Q: The target is a phage head-tail adapter protein from Methanobrevibacter.

Target sequence: MTIPLFPNEEMCIYTLENKGYDYYGQNNEYVFKEKASIDMQPYSPSSSLREFGKILEDTYTVIFDIDVEISDTDQIIINNVKYEIVGSVETWNHGVLPHKEMLIKKLRKGDP

Starting binder: SNAEYAGMSLKEILLFIDEIREASGEERLAKLREYADMVEGKEPRDEYEAKVLEVLRAIVELLRKDPEAYIDELFRLKEIFFMQLLRHEAQ

Predicted complex (target, then binder):
Amino acid sequence: MTIPLFPNEEMCIYTLENKGYDYYGQNNEYVFKEKASIDMQPYSPSSSLREFGKILEDTYTVIFDIDVEISDTDQIIINNVKYEIVGSVETWNHGVLPHKEMLIKKLRKGDP
Amino acid sequence: SNAEYAGMSLKEILLFIDEIREASGEERLAKLREYADMVEGKEPRDEYEAKVLEVLRAIVELLRKDPEAYIDELFRLKEIFFMQLLRHEAQ
């Protein structure tokens, strides 16, 4: 059974690489790592209230294949919009639907 | 009995998982048995429902053997499939 069962978006994963130093210090840039099909869902209002005590805005649950490698510091691009990973990537290895999932939050203009 | 659940939609079955989440002890085990009857008796109306029901039925066997080991996956399946179902119905 292929995960996600019903993909609706594609994410591009960018990882942070140290490119050396320039006039202003250490030069880090995000470089393309991998592209993956995803199931992107608004983060449920009930789950937001239960887990965080409030409704989180611009936050989405992303479900994807267990074979996709991702680091908590990677940047996610979906339809030319930047997102950051909130917390840790969860791996569900044992059961009927092996998969990975994570929360992502839309980066506002000017965020790193 | 299956006749008791014959009119339930897939959406109603997924919402029933929230009742399992709120229950504990023997009440939870009883609701897990009701859940099994619901998913085993539901006929899918299209390919989408068939795929979702396949997964929802598969976890029944794991929950029978070790409910504490797999209950969190059941809750995750509800969260995953409820949102997918809403997208499917909007099309």

A: All structures and effects on binding here are computed, so they are presumably reasonable estimates, but none is measured.

Q: The first trial changes the binder by Y70→Q, where the tyrosine rests against target G95. What happens?

A: Computed binding goes down, and the binder cannot be placed with confidence. The broad ring probably covers the glycine backbone better than glutamine can. The change is dropped.

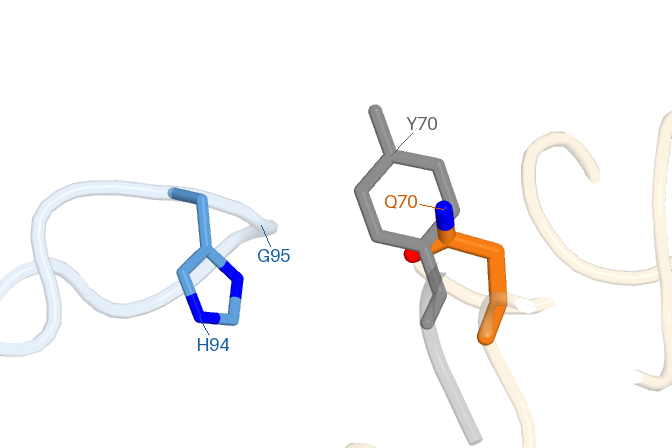
Y70→Q near target H94 and G95, with the old side chain gray, the new one orange and target residues blue. Dashes in these pictures mark polar contacts in a single prediction; the description keeps to bonds found in a majority of the models.

Q: What about R21→P, A58→S and R76→L?

A: Binder R21 sits near the like-charged target R50, A58 touches target V96, and R76 meets target W92 and salt-bridges to E101. The variant ranks lower, with no reliable bound structure. A proline within a helix or the lost bridge could be responsible.

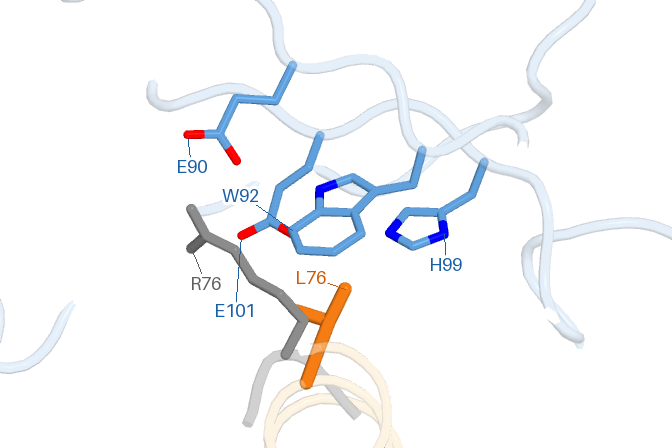
R76→L near target W92, H99 and E101.

Q: And D72→L, E79→S and R87→A?

A: Binder D72 touches target W92, E79 pairs with target S47 and R50, and R87 reaches target F6, N8 and D39. Computed binding falls, and the binder's placement is uncertain. Removing the salt bridges to R50 and D39 is a plausible cause.

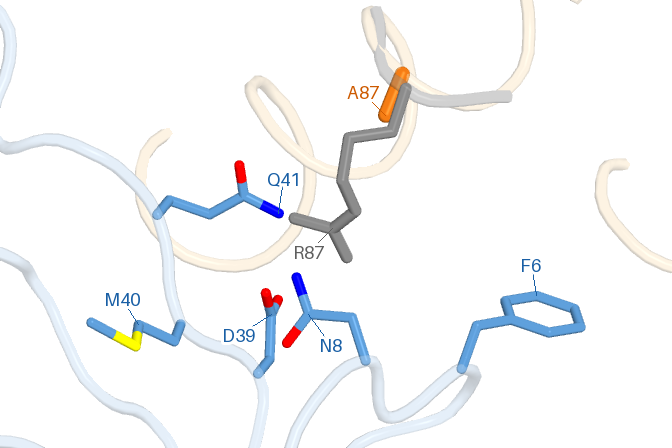
R87→A near target F6, N8 and D39.

Q: How do D37→E, E79→D and M83→Y fare?

A: Binder D37 has no steady target contact, E79 reaches target S47 and R50, and M83 lies on target Q41 and P42. The rank is about level, so the starting design stays. The shorter D79 only grazes Q41, while Y83 keeps methionine's partners, suggesting that the bridge to R50 is dispensable.

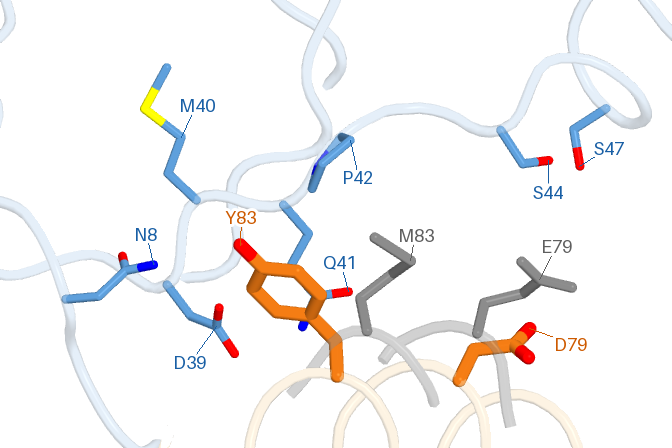
M83→Y and E79→D near target Q41, P42 and S47.

Q: Next come Y48→F and I59→Q in binder helix 4, where the old residues touch target F6 and V96, respectively. What is the result?

A: Computed binding rises sharply, making this the best design so far. Both positions keep their partners. Binder A69 and R76 gain hydrogen bonds to target H94 and H99, while E79 loses its bridge to target R50. This trial alone cannot divide the credit between the changes.

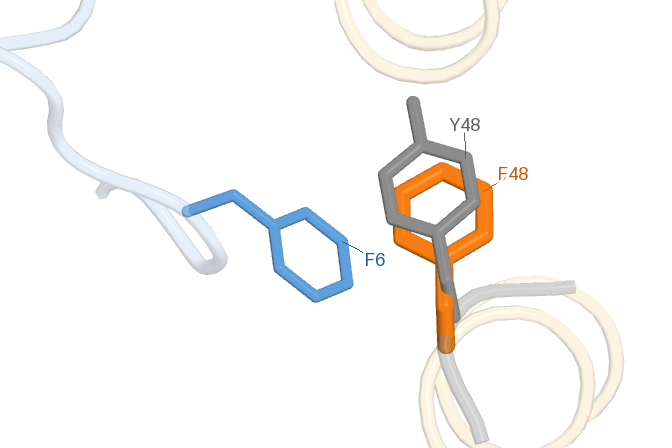
Y48→F beside target F6.

Q: From that design, what does Q59→V do to the position facing target V96?

A: It ranks far lower. Valine still touches V96, though binder R76 loses its hydrogen bond to target H99. The local contacts explain little; perhaps the site prefers a polar side chain, or a beta-branched one fits the helix poorly.

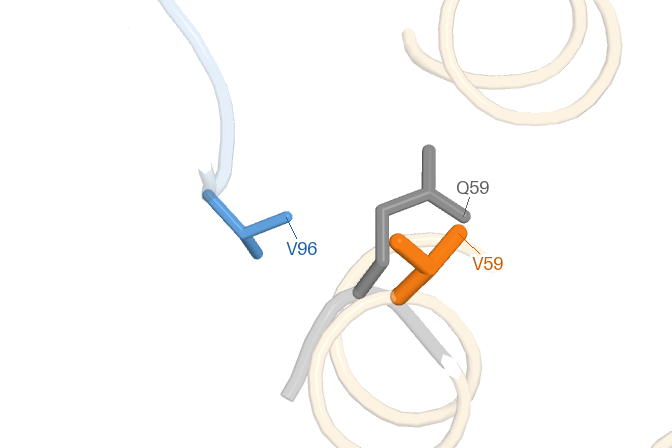
Q59→V beside target V96.

Q: What of R76→W, L77→I and Q84→V in helix 5?

A: Binder R76 contacts target W92, H99 and E101, L77 touches target L97, and Q84 touches target F6 and hydrogen-bonds to D39. Computed binding goes up, and all three are carried forward. W76 lies against target I63, L97 and H99 and hydrogen-bonds to E101, while I77 and V84 retain the contacts with L97 and F6. A better nonpolar fit somewhere among them may explain the gain.

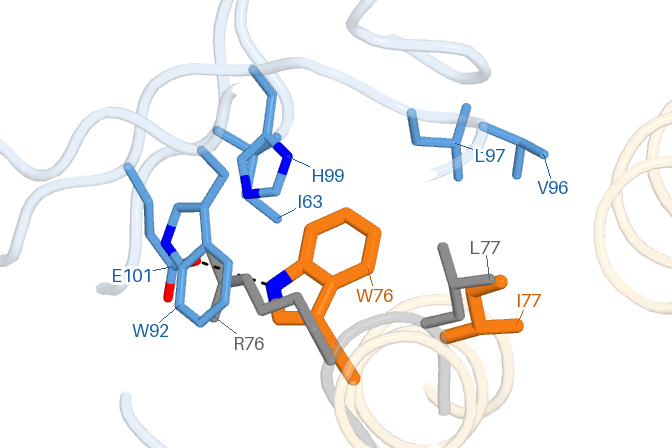
R76→W and L77→I near target I63, L97, H99 and E101.

Q: Then I77→M, F81→L and R87→M?

A: Binder I77 touches target L97, and F81 touches target L5 and L97. Binder R87 hydrogen-bonds to the target's F6 backbone, rests on N8 and salt-bridges to D39. Computed binding drops steeply. M77 still reaches L97, but L81 shifts to F6 and M87 has no steady partner. Losing arginine's polar network probably contributes.

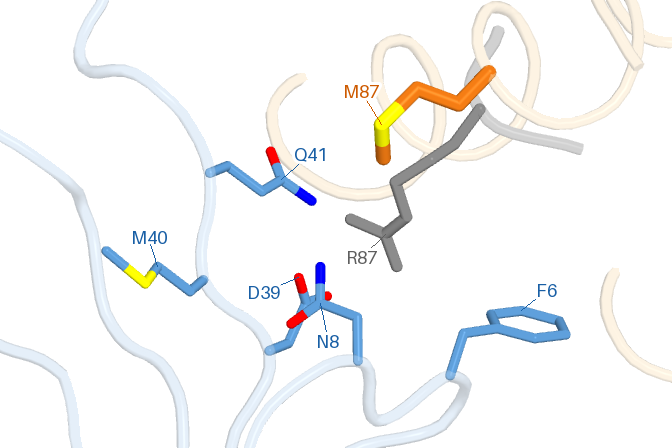
R87→M near target F6, N8 and D39.

Q: How about K51→R and F81→N?

A: Binder K51 touches target L5 and F6 and hydrogen-bonds to the L5 backbone; F81 lies on target L5 and L97. This pair ranks much lower. R51 preserves lysine's contacts, whereas N81 holds none steadily, which points to the loss of the aromatic ring from a nonpolar patch.

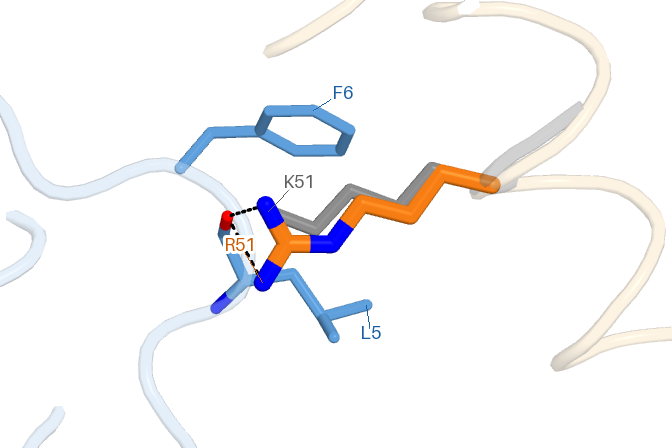
K51→R beside target L5 and F6.

Q: W76→R replaces the tryptophan contacting target I63, L97, H99 and E101. Which way does it go?

A: Computed binding goes up, giving a new best design so far. R76 leans on target W92 and salt-bridges to E101, so charge pairing seems worth more here than a large ring. The earlier gain therefore appears to come from L77→I, Q84→V or both.

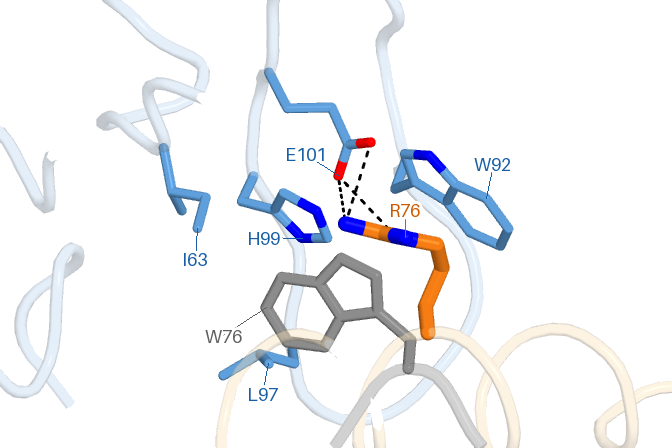
W76→R near target W92, L97 and E101.

Q: What follows from I17→V, L56→M and V84→Q?

A: Of these binder residues, only V84 steadily touches the target, at F6. The variant ranks lower. Q84 keeps that contact and regains its hydrogen bond to target D39, so the contacts don't explain the decline. The other two changes might disturb the binder's own packing.

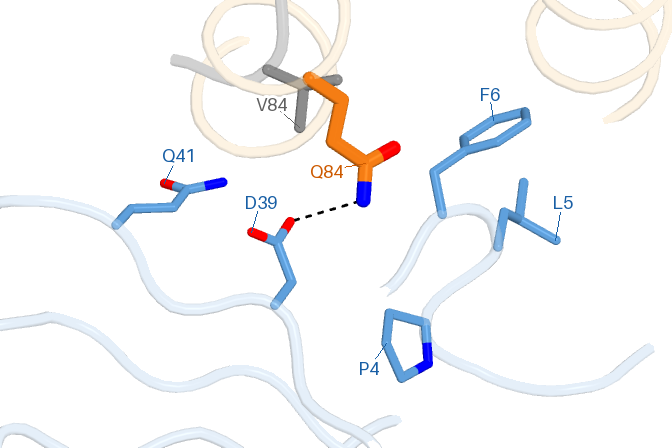
V84→Q near target F6 and D39.

Q: And K11→E, at a position without steady target contact, plus F48→Y, against target F6?

A: Computed binding hardly moves, and neither is kept. Either ring lies on F6, which suggests that I59→Q supplies most of the gain seen alongside Y48→F.

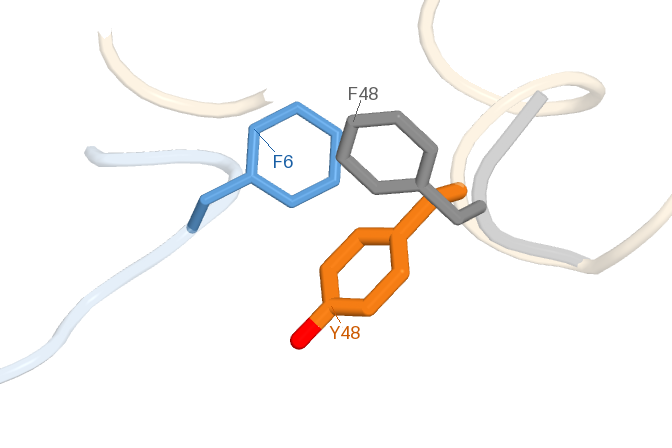
F48→Y beside target F6.

Q: D72→K alters a contact with target W92, and R87→N alters those with target F6, N8 and D39. How does the pair rank?

A: Far lower. K72 only brushes W92, and N87 trades arginine's partners for a hydrogen bond to target Q41. Asparagine, short and neutral, probably cannot replace that network.

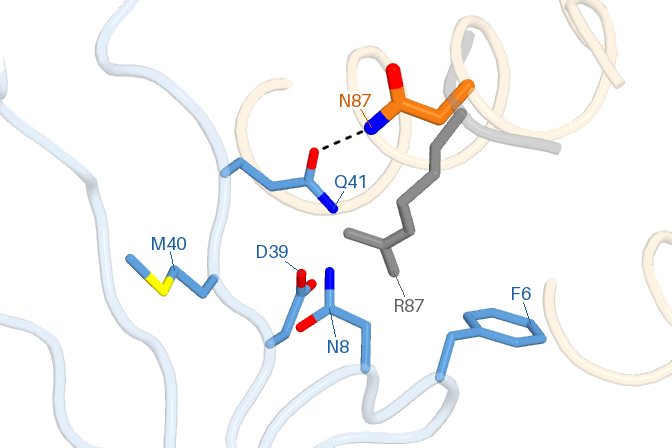
R87→N near target F6, D39 and Q41.

Q: What about Q59→S, M83→Y and V84→A?

A: Binder Q59 touches target V96, M83 touches target Q41 and P42, and V84 touches target F6. Computed binding is about unchanged, and none is retained. Y83 and A84 keep those partners, while S59 scarcely reaches V96. Polarity may thus matter more than close packing at position 59.

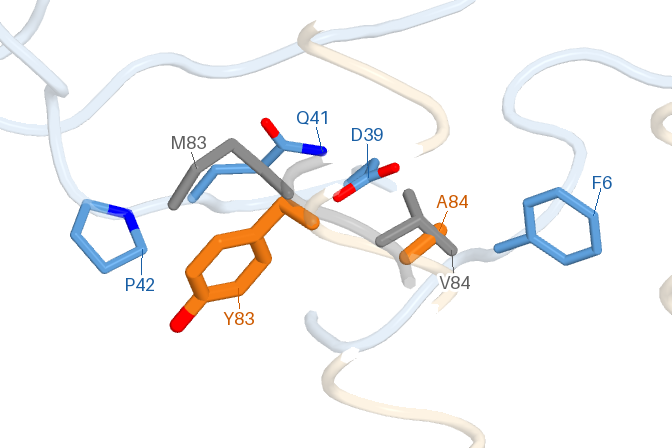
M83→Y and V84→A near target F6, Q41 and P42.

Q: What does R87→S do alone, given arginine's contacts with target F6, N8 and D39?

A: It sends computed binding far down. Serine hydrogen-bonds to target Q41 but loses the original partners, and binder I80 loses its backbone bond to Q41. This isolates position 87, which apparently needs arginine's reach and charge.

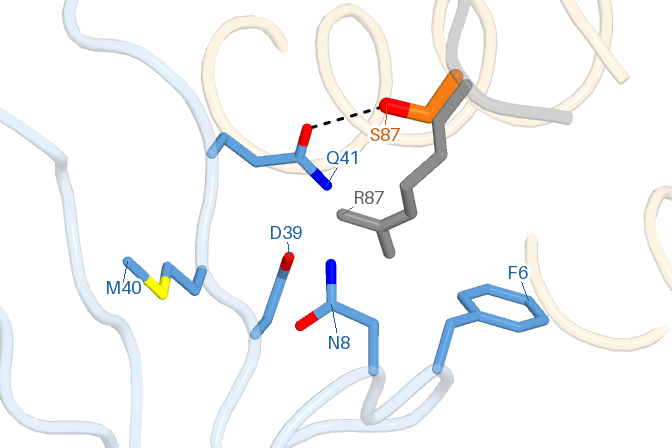
R87→S near target F6, N8, D39 and Q41.

Q: And R76→K with I77→V?

A: Binder R76 contacts target W92 and E101, while I77 skims target V96 and L97. The rank is similar, so the best design so far stands. K76 keeps the bridge to E101 and V77 touches L97, suggesting that either positive side chain serves at 76.

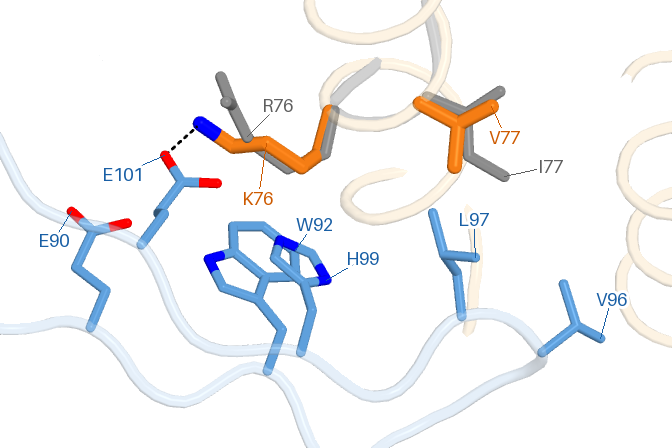
R76→K and I77→V near target W92, L97 and E101.

Q: A69→L enlarges a residue that just reaches target H94. Does it matter?

A: Computed binding holds roughly steady, and alanine stays. Leucine does settle against H94, but that extra contact seems to add little.

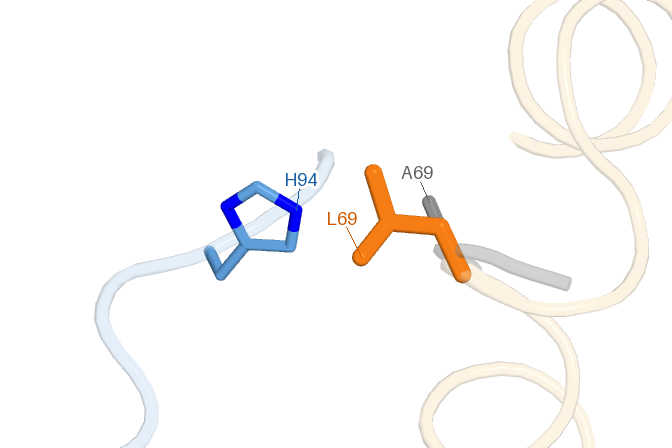
A69→L beside target H94.

Q: How do K51→F, V52→I and E73→Y do?

A: Binder K51 and V52 touch target F6, while E73 lies on target G95 and hydrogen-bonds to the V96 and L97 backbone. The trio ranks much lower. F51 and I52 still meet F6. Y73 touches more of the target loop but bonds only to L97, and binder Y70 leaves G95. A carboxylate may suit this backbone better than a bulky ring, though no change is isolated.

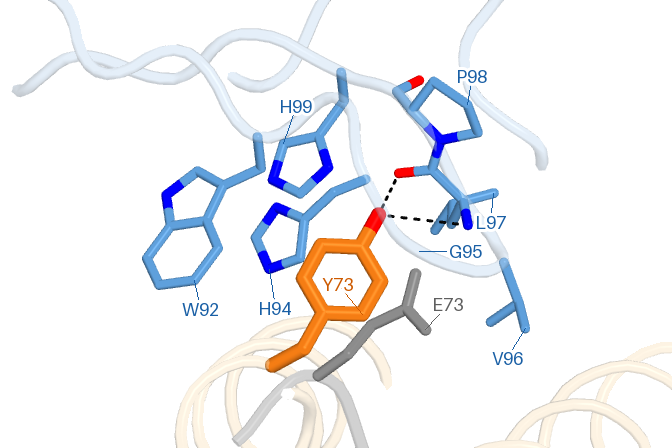
E73→Y near target W92, G95, V96 and L97.

Q: What about D72→E, where the aspartate rests on target W92?

A: It ranks about the same and is not kept. Glutamate makes only glancing contact with W92, so this contact probably matters little.

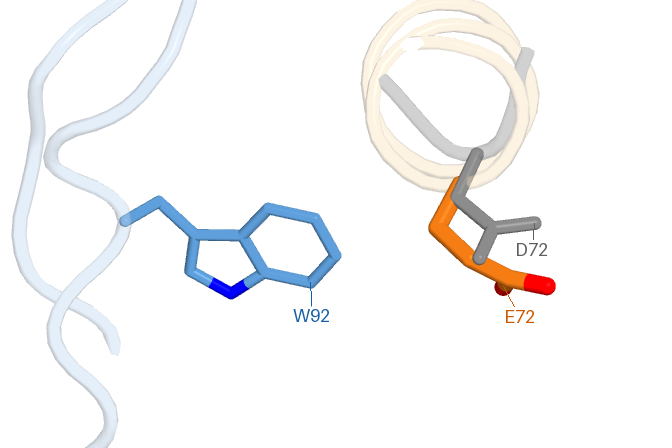
D72→E beside target W92.

Q: Which design is best overall?

A: The one carrying Y48→F, I59→Q, L77→I and Q84→V. Its computed binding is far above the start's, and its interface is predicted with confidence.

Final binder: SNAEYAGMSLKEILLFIDEIREASGEERLAKLREYADMVEGKEPRDEFEAKVLEVLRAQVELLRKDPEAYIDELFRIKEIFFMVLLRHEAQ

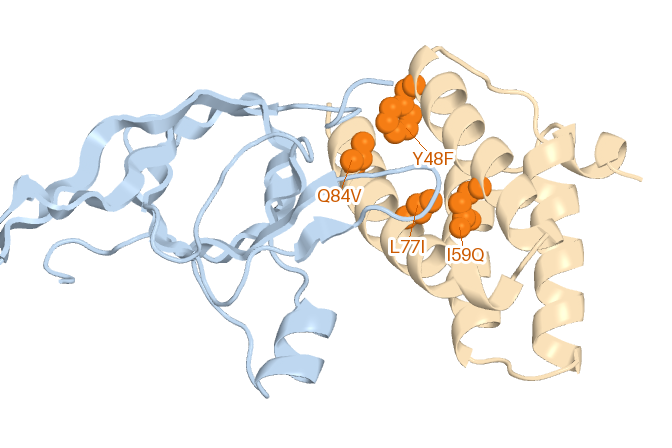
The final complex, with the target pale blue, the binder pale orange and side chains that differ from the start as orange spheres.

Q: What does this target want from a binder?

A: The predictions favor two positive anchors on binder helix 5: arginine at 87 for target D39 and the F6 backbone, and arginine or lysine at 76 for target E101. Around target L5 and F6, they favor aromatic rings at binder 48 and 81 and a small nonpolar residue at 84, although that evidence comes from combined changes.

Along the target loop from H94 to L97, they favor binder Y70, a polar residue such as glutamine at 59, and probably E73 for its backbone hydrogen bonds, with isoleucine or valine at 77. Binder positions 69, 79 and 83 appear more tolerant.

The predictions argue most clearly against a short, neutral residue at 87 or valine at 59, and more tentatively against removing the ring at 81 or adding one at 73. Touching more of the target does not by itself raise computed binding.